# Side-chain chemistry at the interface of a nanobody and a head-tail connector protein

The target is a putative head-tail connector protein, or possibly one domain of it. The site under study is largely helical and mixes hydrophobic surfaces with charged side chains. The binder is a nanobody, numbered sequentially along its chain. All structures and binding effects described here are computed rather than measured.

Target sequence: MTSEQKKALLVTVKNHLRVTWDEEDEDLISMIDRAIAYFKSVTGADLDFTVEGQARQLLLERCRYVYNRSTEEFENNFRHEIINLQFRVAIDERRERLGKT

Starting nanobody: QVQLVESGGGSVQAGGSLRLSCAASGNISSIKTLGWFRQAPGKEREGVAALVKLVDFTYYADSVKGRFTVSLDNAKNTVYLQMNSLKPEDTALYYCAAAKNGRILGILEPESYDYWGQGTQVTVSA

Backbone model:
């Protein structure tokens, strides 16, 4: 993810959290990086968070739960969505394995 | 830094049941997927059952669907394989395995797994 893409994602995350101040920006960037790593661990894949879709929506909700110190509840509340994301990744990887372009 | 120890193997007559256990220790917070594999003499190691910890997703080889059940006791860090309606074809050395990611594709492929136990023998008599 480019620096410009990460800055745009930070603005989106701040709007989602209703954070209007800049003093937390470094901490929020670190939180976003950890959330991206979380979804890499969960799916085994690098996801594109720069486009609208399930991955981006889950990233925003992950950030909201982490920001509000409710990290343990994220997986319980989004279990179905996480498994759907895992299956989407598997479908896409199978297509790549079969050499379709 | 993850150790896996299987137990519960043994000999049983066809139609019988066994429950295998796999105790995990070490850096268990890094584990996302747990699997059971087996290897019969002269055959390649094959995936039997797997569980993705995060979402309690389970997956089974066609040859064992409806007969085997994988489950996890998070408090004990122990995964189980309940094997019912055993057949002579189920005779094999059974291995527990663990992976550091929750990837679904290849969940029954040995190459997807980072840590392995020593195995426990299951023998099913006709």
């Amino acid at each position: 993810m480019t620096s410009e893409q990460k800055k745009a994602l930070l603005v989106t995350v701040k709007n989602h959290l209703r954070v209007t101040w800049d003093e937390e920006d470094e901490d929020l960037i670190s939180m976003i990086d950890r959330a991206i790593a979380y979804f890499k661990s969960v799916t085994g894949a690098d996801l594109d968070f720069t486009v609208e879709g399930q991955a981006r929506q889950l990233l925003l909700e992950r950030c909201r739960y982490v920001y509000n110190r409710s990290t343990e509840e994220f997986e319980n509340n989004f279990r179905h969505e996480i498994i759907n994301l895992q299956f989407r990744v598997a479908i896409d990887e199978r297509r790549e394995r079969l050499g379709k372009t | 830094q993850v150790q896996l120890v299987e137990s519960g193997g043994g000999s049983v007559q066809a139609g019988g049941s066994l429950r295998l256990s796999c105790a995990a220790s070490g850096n268990i917070s890094s584990i996302k997927t747990l699997g059971w594999f087996r290897q019969a003499p002269g055959k390649e190691r094959e995936g039997v059952a797997a569980l993705v910890k995060l979402v309690d997703f389970t997956y089974y080889a066609d040859s064992v669907k409806g007969r085997f059940t994988v489950s996890l006791d998070n408090a004990k860090n122990t995964v189980y394989l309940q094997m019912n309606s055993l057949k002579p074809e189920d005779t094999a050395l059974y291995y527990c395995a663990a992976a550091k990611n929750g990837r679904i594709l290849g969940i029954l492929e040995p190459e997807s797994y980072d840590y392995w136990g020593q195995g426990t023998q299951v023998t099913v008599s006709a």

Initially, the binder's CDR2 lies against target Val42, Glu75, Arg79, Ile82, Ile83 and Phe87, while its CDR3 reaches from target Ser41 and Gly44 to the helical stretch between Gln86 and Arg97. Each mutant is compared with the parent sequence, meaning the best design up to that point.

## 1. Position 105

The first mutant has valine in place of Leu105, a CDR3 residue resting on target Ala90, Glu93, Arg94 and Arg97. Predicted binding goes down sharply, and the starting design remains the parent. No reliable pose emerges. Valine, shorter and branched near the backbone, may be unable to span this helical surface.

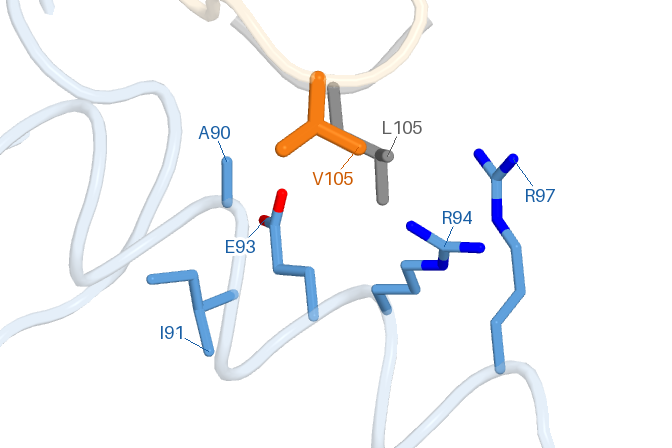
Valine in place of Leu105, overlaid on the parent's pose near target Ala90, Glu93, Arg94 and Arg97, with the old side chain gray, the new one orange and target residues blue. Each close-up shows one of several predicted models, with close polar atoms joined by dashes; the text counts only contacts that most of the models share.

## 2. Position 101

Threonine is put in place of Asn101, which lies in CDR3 against the target's loop residue Gly44. Relative to the parent sequence, this strengthens the predicted association, and the mutant becomes the new parent. Threonine also rests on Gly44, so the contacts do not explain the gain.

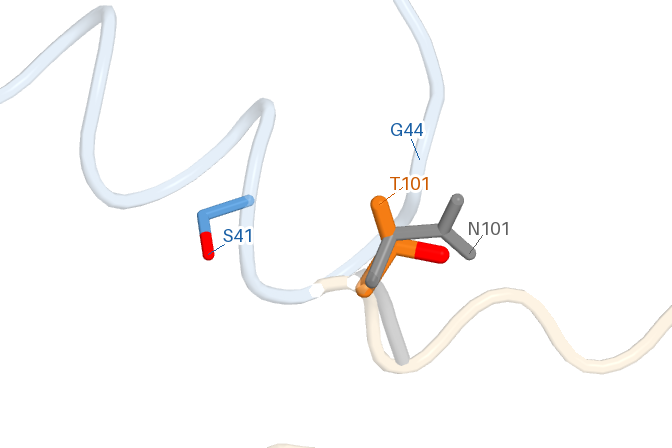
Threonine in place of Asn101, beside target Ser41 and Gly44.

## 3. Positions 103 and 105

This mutant combines histidine in place of Arg103 with methionine in place of Leu105. The arginine hydrogen-bonds to the backbone of target Gly44 and forms a salt bridge with Glu93, close to the like-charged Arg97; the leucine rests on target Ala90, Glu93 and Arg97. The result is a large loss in computed affinity, and neither mutation is kept. The pose is uncertain. Histidine, shorter and mostly neutral, probably cannot sustain the salt bridge, although methionine may share the responsibility.

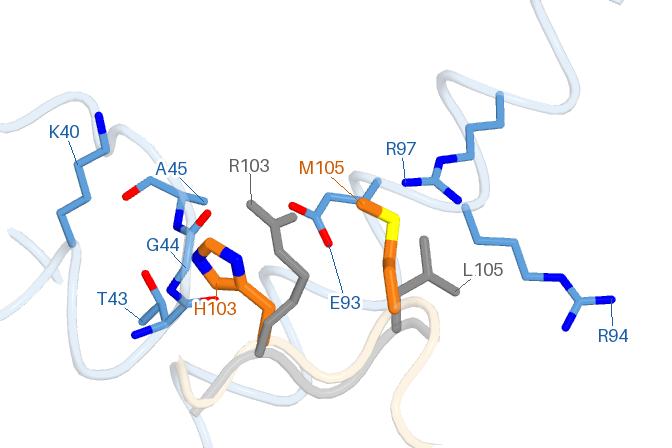
Histidine in place of Arg103 and methionine in place of Leu105, overlaid on the parent's pose near target Gly44, Glu93, Arg94 and Arg97.

## 4. Position 106

Aspartate is introduced in place of Gly106, a CDR3 residue with no lasting target contact. Modelled binding falls steeply, so the parent stands. No dependable pose is found, and the contacts offer no explanation.

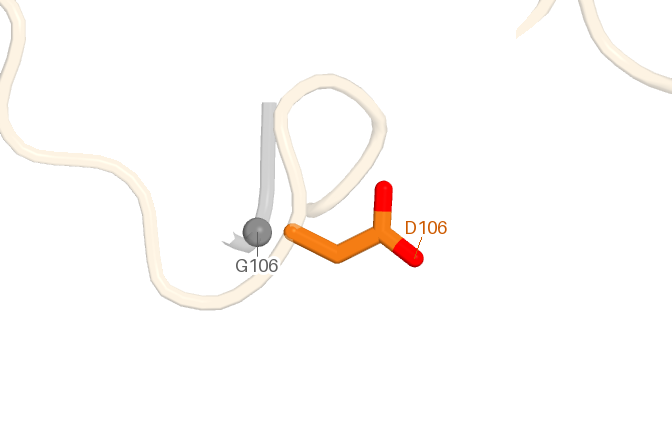
Aspartate in place of Gly106, overlaid on the parent's pose, with no target residue close enough to draw.

## 5. Positions 101 and 102

Here glycine in place of Thr101 accompanies serine in place of Gly102. The threonine touches target Gly44, while the backbone of Gly102 hydrogen-bonds to the backbones of target Ser41 and Val42, and to Gln86. Relative to the parent, the pair greatly weakens the predicted association and is discarded. The binder cannot be placed with confidence. A side chain at 102 might disturb the close backbone approach, or glycine at 101 might loosen the loop.

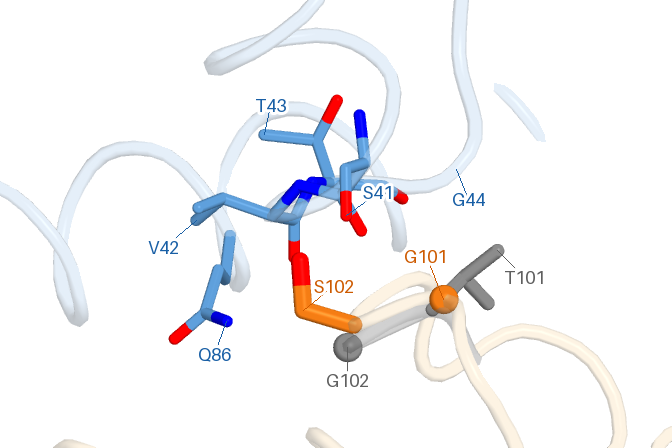
Glycine in place of Thr101 and serine in place of Gly102, overlaid on the parent's pose near target Ser41, Val42, Gly44 and Gln86.

## 6. Position 102

The next mutant carries phenylalanine in place of Gly102, whose backbone bonds to target Ser41, Val42 and Gln86. It shows a large loss in predicted affinity and is not retained. Although the pose is unreliable, this single mutation suggests that the backbone pairing leaves little room for a side chain.

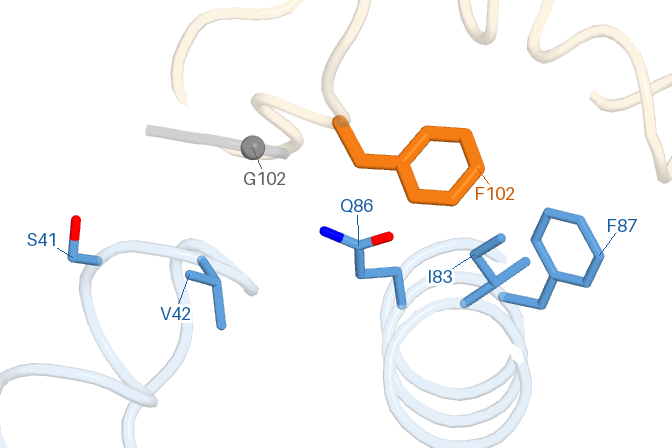
Phenylalanine in place of Gly102, with target Ser41, Val42, Ile83, Gln86 and Phe87.

## 7. Position 100

Threonine is tested in place of Lys100, a CDR3 residue whose backbone hydrogen-bonds to target Ser41. Computed binding stays about level, and the parent is unchanged. Threonine only grazes Ser41, which suggests that neither that bond nor the lysine's charge contributes much.

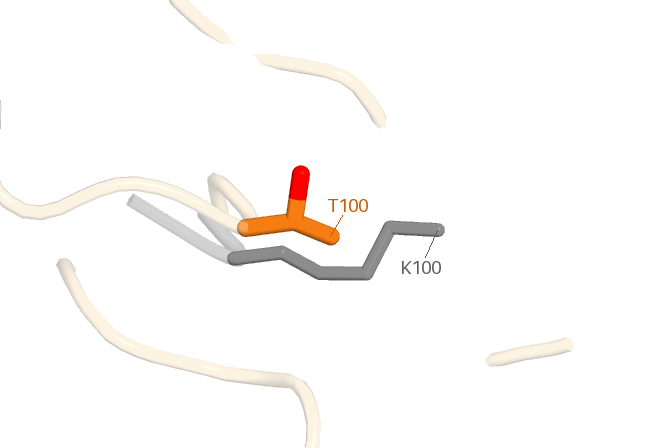
Threonine in place of Lys100, with no target residue close enough to draw.

## 8. Positions 32 and 106

This mutant pairs tryptophan in place of Lys32, in CDR1, with aspartate in place of Gly106. The lysine only brushes target Ser41, and the glycine has no stable contact. Together the mutations strengthen the predicted association, and both enter the parent sequence.

Trp32 lies across target Tyr38, Ser41, Val42 and Glu75, a broad surface suited to an aromatic ring, and Asp106 forms a salt bridge with target Arg97. In CDR2, Leu54 loses its packing on target Val42, Val55 on Arg79, and Phe57 on Ile83. Since aspartate alone was strongly unfavorable, the tryptophan probably drives the gain, perhaps by settling the binder where that salt bridge can form. Tryptophan is not tested alone, however.

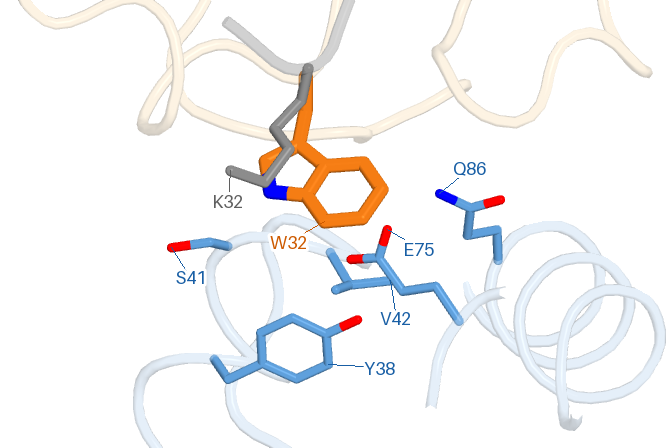
Tryptophan in place of Lys32, with target Tyr38, Ser41, Val42, Glu75 and Gln86.

## 9. Position 106

Asparagine is put in place of Asp106, the partner of target Arg97. The mutant suffers a large loss in modelled affinity, so aspartate stays. No trustworthy pose results. Asparagine keeps the size but removes the charge, implying that the salt bridge matters in this parent, even though aspartate was harmful before Trp32 was present.

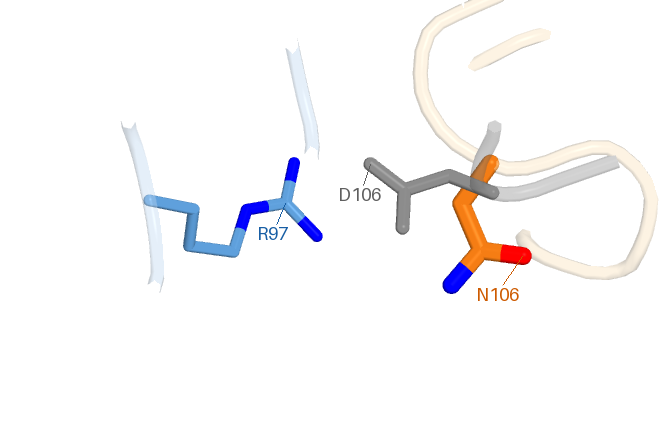
Asparagine in place of Asp106, overlaid on the parent's pose beside target Arg97.

## 10. Positions 100 and 101

Leucine in place of Lys100 is combined with aspartate in place of Thr101. The old residues respectively graze target Ser41 and rest on target Gly44. Predicted binding drops markedly, and both mutations are dropped. The pose is unresolved. Because position 100 tolerated threonine, the new charge beside Gly44 is the likelier cause, but the two effects are not separated.

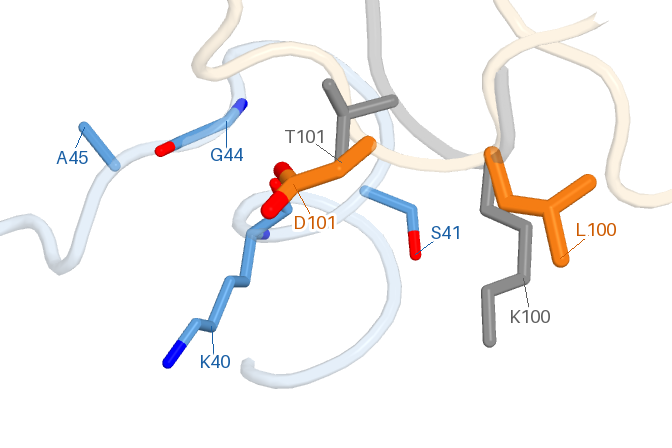
Leucine in place of Lys100 and aspartate in place of Thr101, overlaid on the parent's pose near target Lys40, Ser41, Gly44 and Ala45.

## 11. Position 103

This mutant has serine in place of Arg103, which pairs with target Glu93 near Arg97. Relative to the parent, it greatly weakens the computed association and is set aside. The binder adopts a different pose, in which serine makes no persistent contact. The salt bridge apparently helps position CDR3, outweighing any repulsion from Arg97.

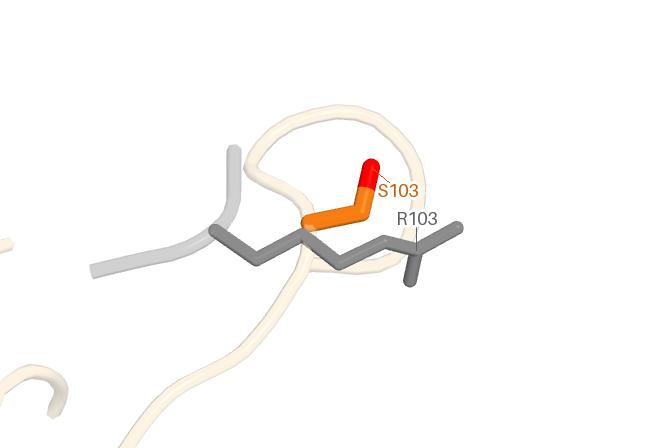
Serine in place of Arg103, with the parent overlaid on the new pose and no target residue close enough to draw.

## 12. Position 101

Glutamate is introduced in place of Thr101, which sits against target Gly44. The outcome is a large loss in predicted affinity, and threonine is retained. No pose is well defined. As with aspartate, a carboxylate may be costly to shield from water against a loop residue that offers no opposite charge.

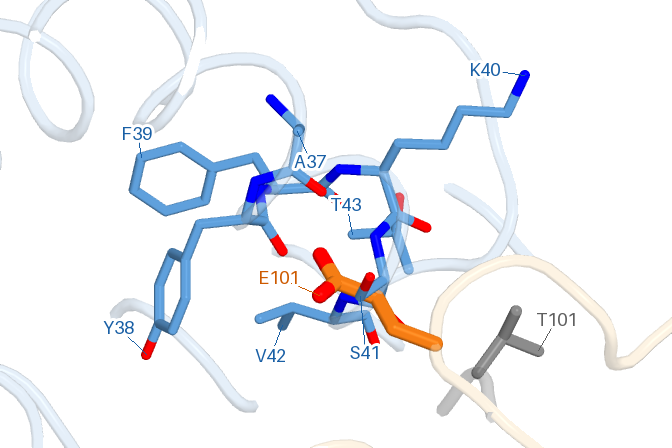
Glutamate in place of Thr101, overlaid on the parent's pose near target residues Ala37 to Thr43.

## 13. Positions 52 and 57

Two CDR2 mutations come together: serine in place of Val52, which just reaches target Gln86, and tryptophan in place of Phe57, which lies on target Phe87. Modelled binding goes up, and both are carried forward. Ser52 has no consistent contact, whereas Trp57 keeps the aromatic packing and adds a hydrogen bond to Gln86. Tryptophan's ring nitrogen provides a donor that phenylalanine lacks, a plausible source of the gain, though serine may also contribute.

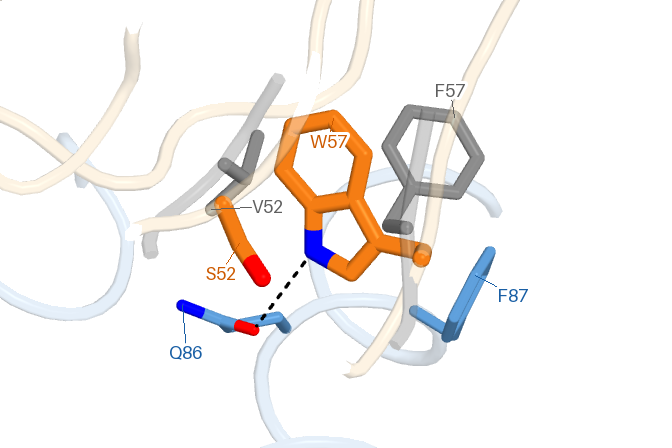
Serine in place of Val52 and tryptophan in place of Phe57, with target Gln86 and Phe87.

## 14. Position 100

Threonine in place of Lys100 is examined in the current parent, where the lysine skims target Ser41. The predicted association is essentially unaltered, and lysine stays. Threonine makes the same marginal contact, consistent with a peripheral position.

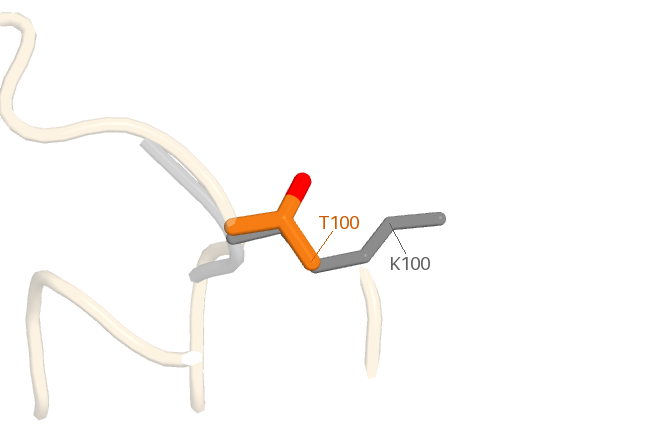
Threonine in place of Lys100, with no target residue near enough to show.

## 15. Position 101

Glutamate in place of Thr101, the neighbor of target Gly44, is also revisited. It gives a large loss in computed affinity and is not adopted. The pose is again uncertain, suggesting that the CDR2 mutations do nothing to accommodate a charge here.

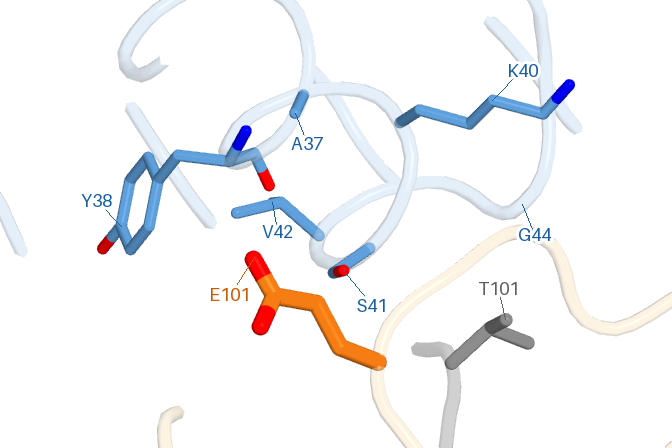
Glutamate in place of Thr101, overlaid on the parent's pose near target Tyr38, Lys40, Ser41, Val42 and Gly44.

## 16. Positions 54 and 102

This mutant has glutamate in place of Leu54 and methionine in place of Gly102. The leucine, in CDR2, lies against target Arg79 and hydrogen-bonds to it through its backbone; the glycine pairs with the backbones of target Ser41 and Val42. Predicted binding declines steeply, leaving the parent as it is. No credible pose emerges. Losing Gly102 could suffice, as phenylalanine indicated, so the effect of glutamate remains unknown.

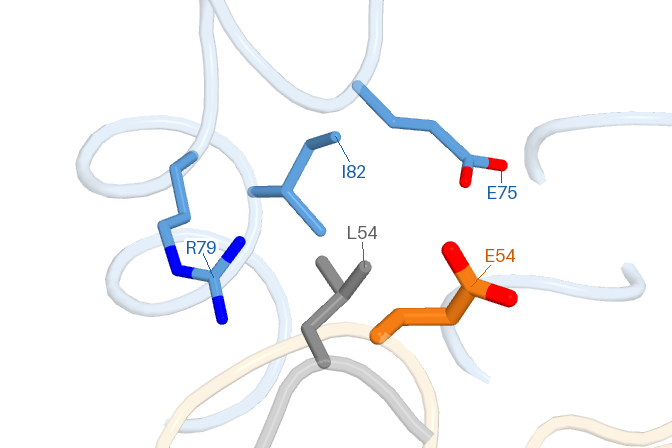
Glutamate in place of Leu54, overlaid on the parent's pose near target Glu75, Arg79 and Ile82.

## 17. Position 54

Lysine is put in place of Leu54, which contacts target Arg79 through packing and a backbone hydrogen bond. This strengthens the modelled association, and the mutant becomes the parent. Lys54 lies against target Glu75 instead, where its positive charge may be welcome, although no salt bridge is seen. Binder Trp32 gains a hydrogen bond to target Ser41, and Val55 gains packing on target Arg79 and Ile82, so some of the benefit may come from neighbors seating better.

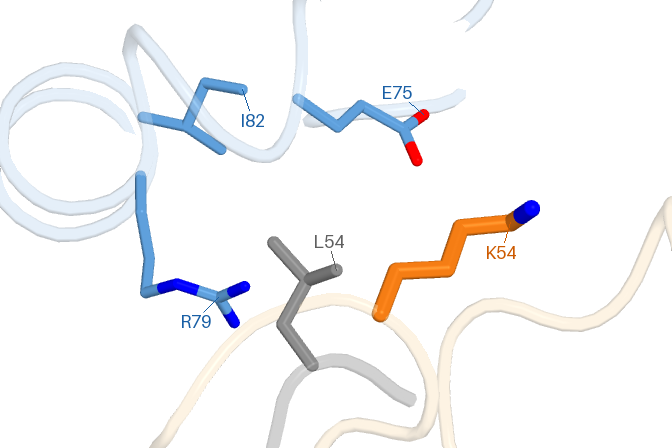
Lysine in place of Leu54, with target Glu75, Arg79 and Ile82.

## 18. Positions 103 and 105

Lysine in place of Arg103 is paired with methionine in place of Leu105. The arginine forms its salt bridge with target Glu93, and the leucine covers target Ala90, Glu93, Arg94 and Arg97. The mutant shows a large loss in predicted affinity and is not kept. Its pose is indeterminate. Preserving the charge is not enough in this combination: arginine's reach, leucine's shape or both may be needed.

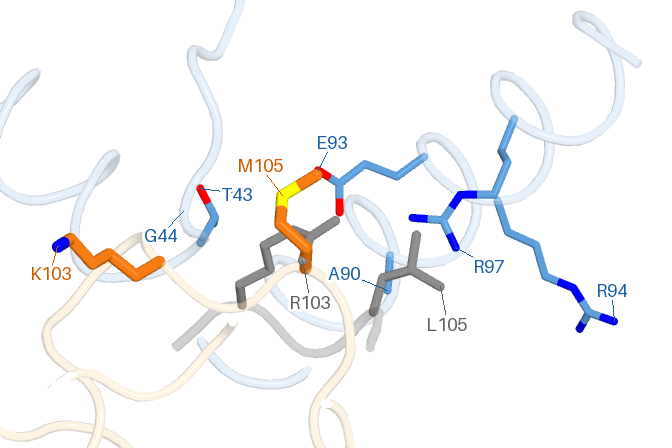
Lysine in place of Arg103 and methionine in place of Leu105, overlaid on the parent's pose near target Gly44, Ala90, Glu93, Arg94 and Arg97.

## The resulting design and the preferences of the site

The best design is mutant 17, which has accumulated Trp32, Ser52, Lys54, Trp57, Thr101 and Asp106. It is predicted to bind far better than the starting nanobody, with a confidently modelled interface.

Final nanobody: QVQLVESGGGSVQAGGSLRLSCAASGNISSIWTLGWFRQAPGKEREGVAALSKKVDWTYYADSVKGRFTVSLDNAKNTVYLQMNSLKPEDTALYYCAAAKTGRILDILEPESYDYWGQGTQVTVSA

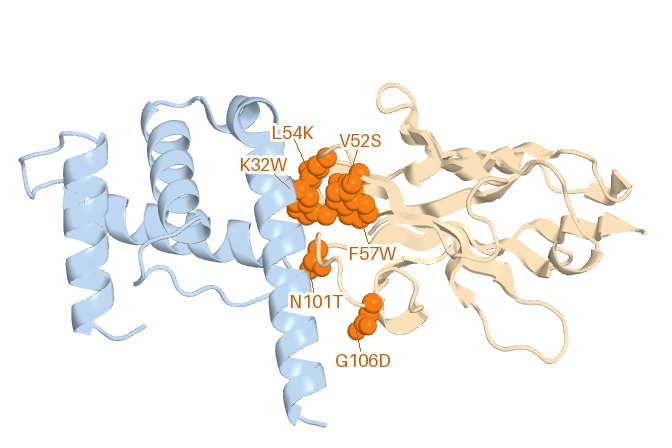
The final complex, with the target pale blue, the binder pale orange and side chains that differ from the start as orange spheres.

In CDR1 and CDR2, the predictions favor tryptophan at 32, covering target Tyr38, Ser41, Val42, Glu75 and Ile82, and tryptophan at 57, against target Ile83, Gln86 and Phe87; each was gained alongside another mutation. Lysine is preferred to leucine at 54, beside target Glu75. Binder Val55 packs against target Arg79, Ile82 and Ile83, and Asp56 forms a salt bridge with Arg79, though neither was varied.

In CDR3, the predictions favor a small, neutral threonine at 101 and glycine at 102, where the backbone meets target Ser41 and Val42. The untested Ile104 and the retained Leu105 provide hydrophobic cover along the target helix from Gln86 to Arg97. Arginine at 103 complements target Glu93, and aspartate at 106 complements target Arg97, but is favored only in designs carrying Trp32. Position 100 accepts lysine or threonine. The predictions argue against acidic residues at 101, side chains at 102, shortening 103 or 105, and neutralizing 106 once its salt bridge has formed.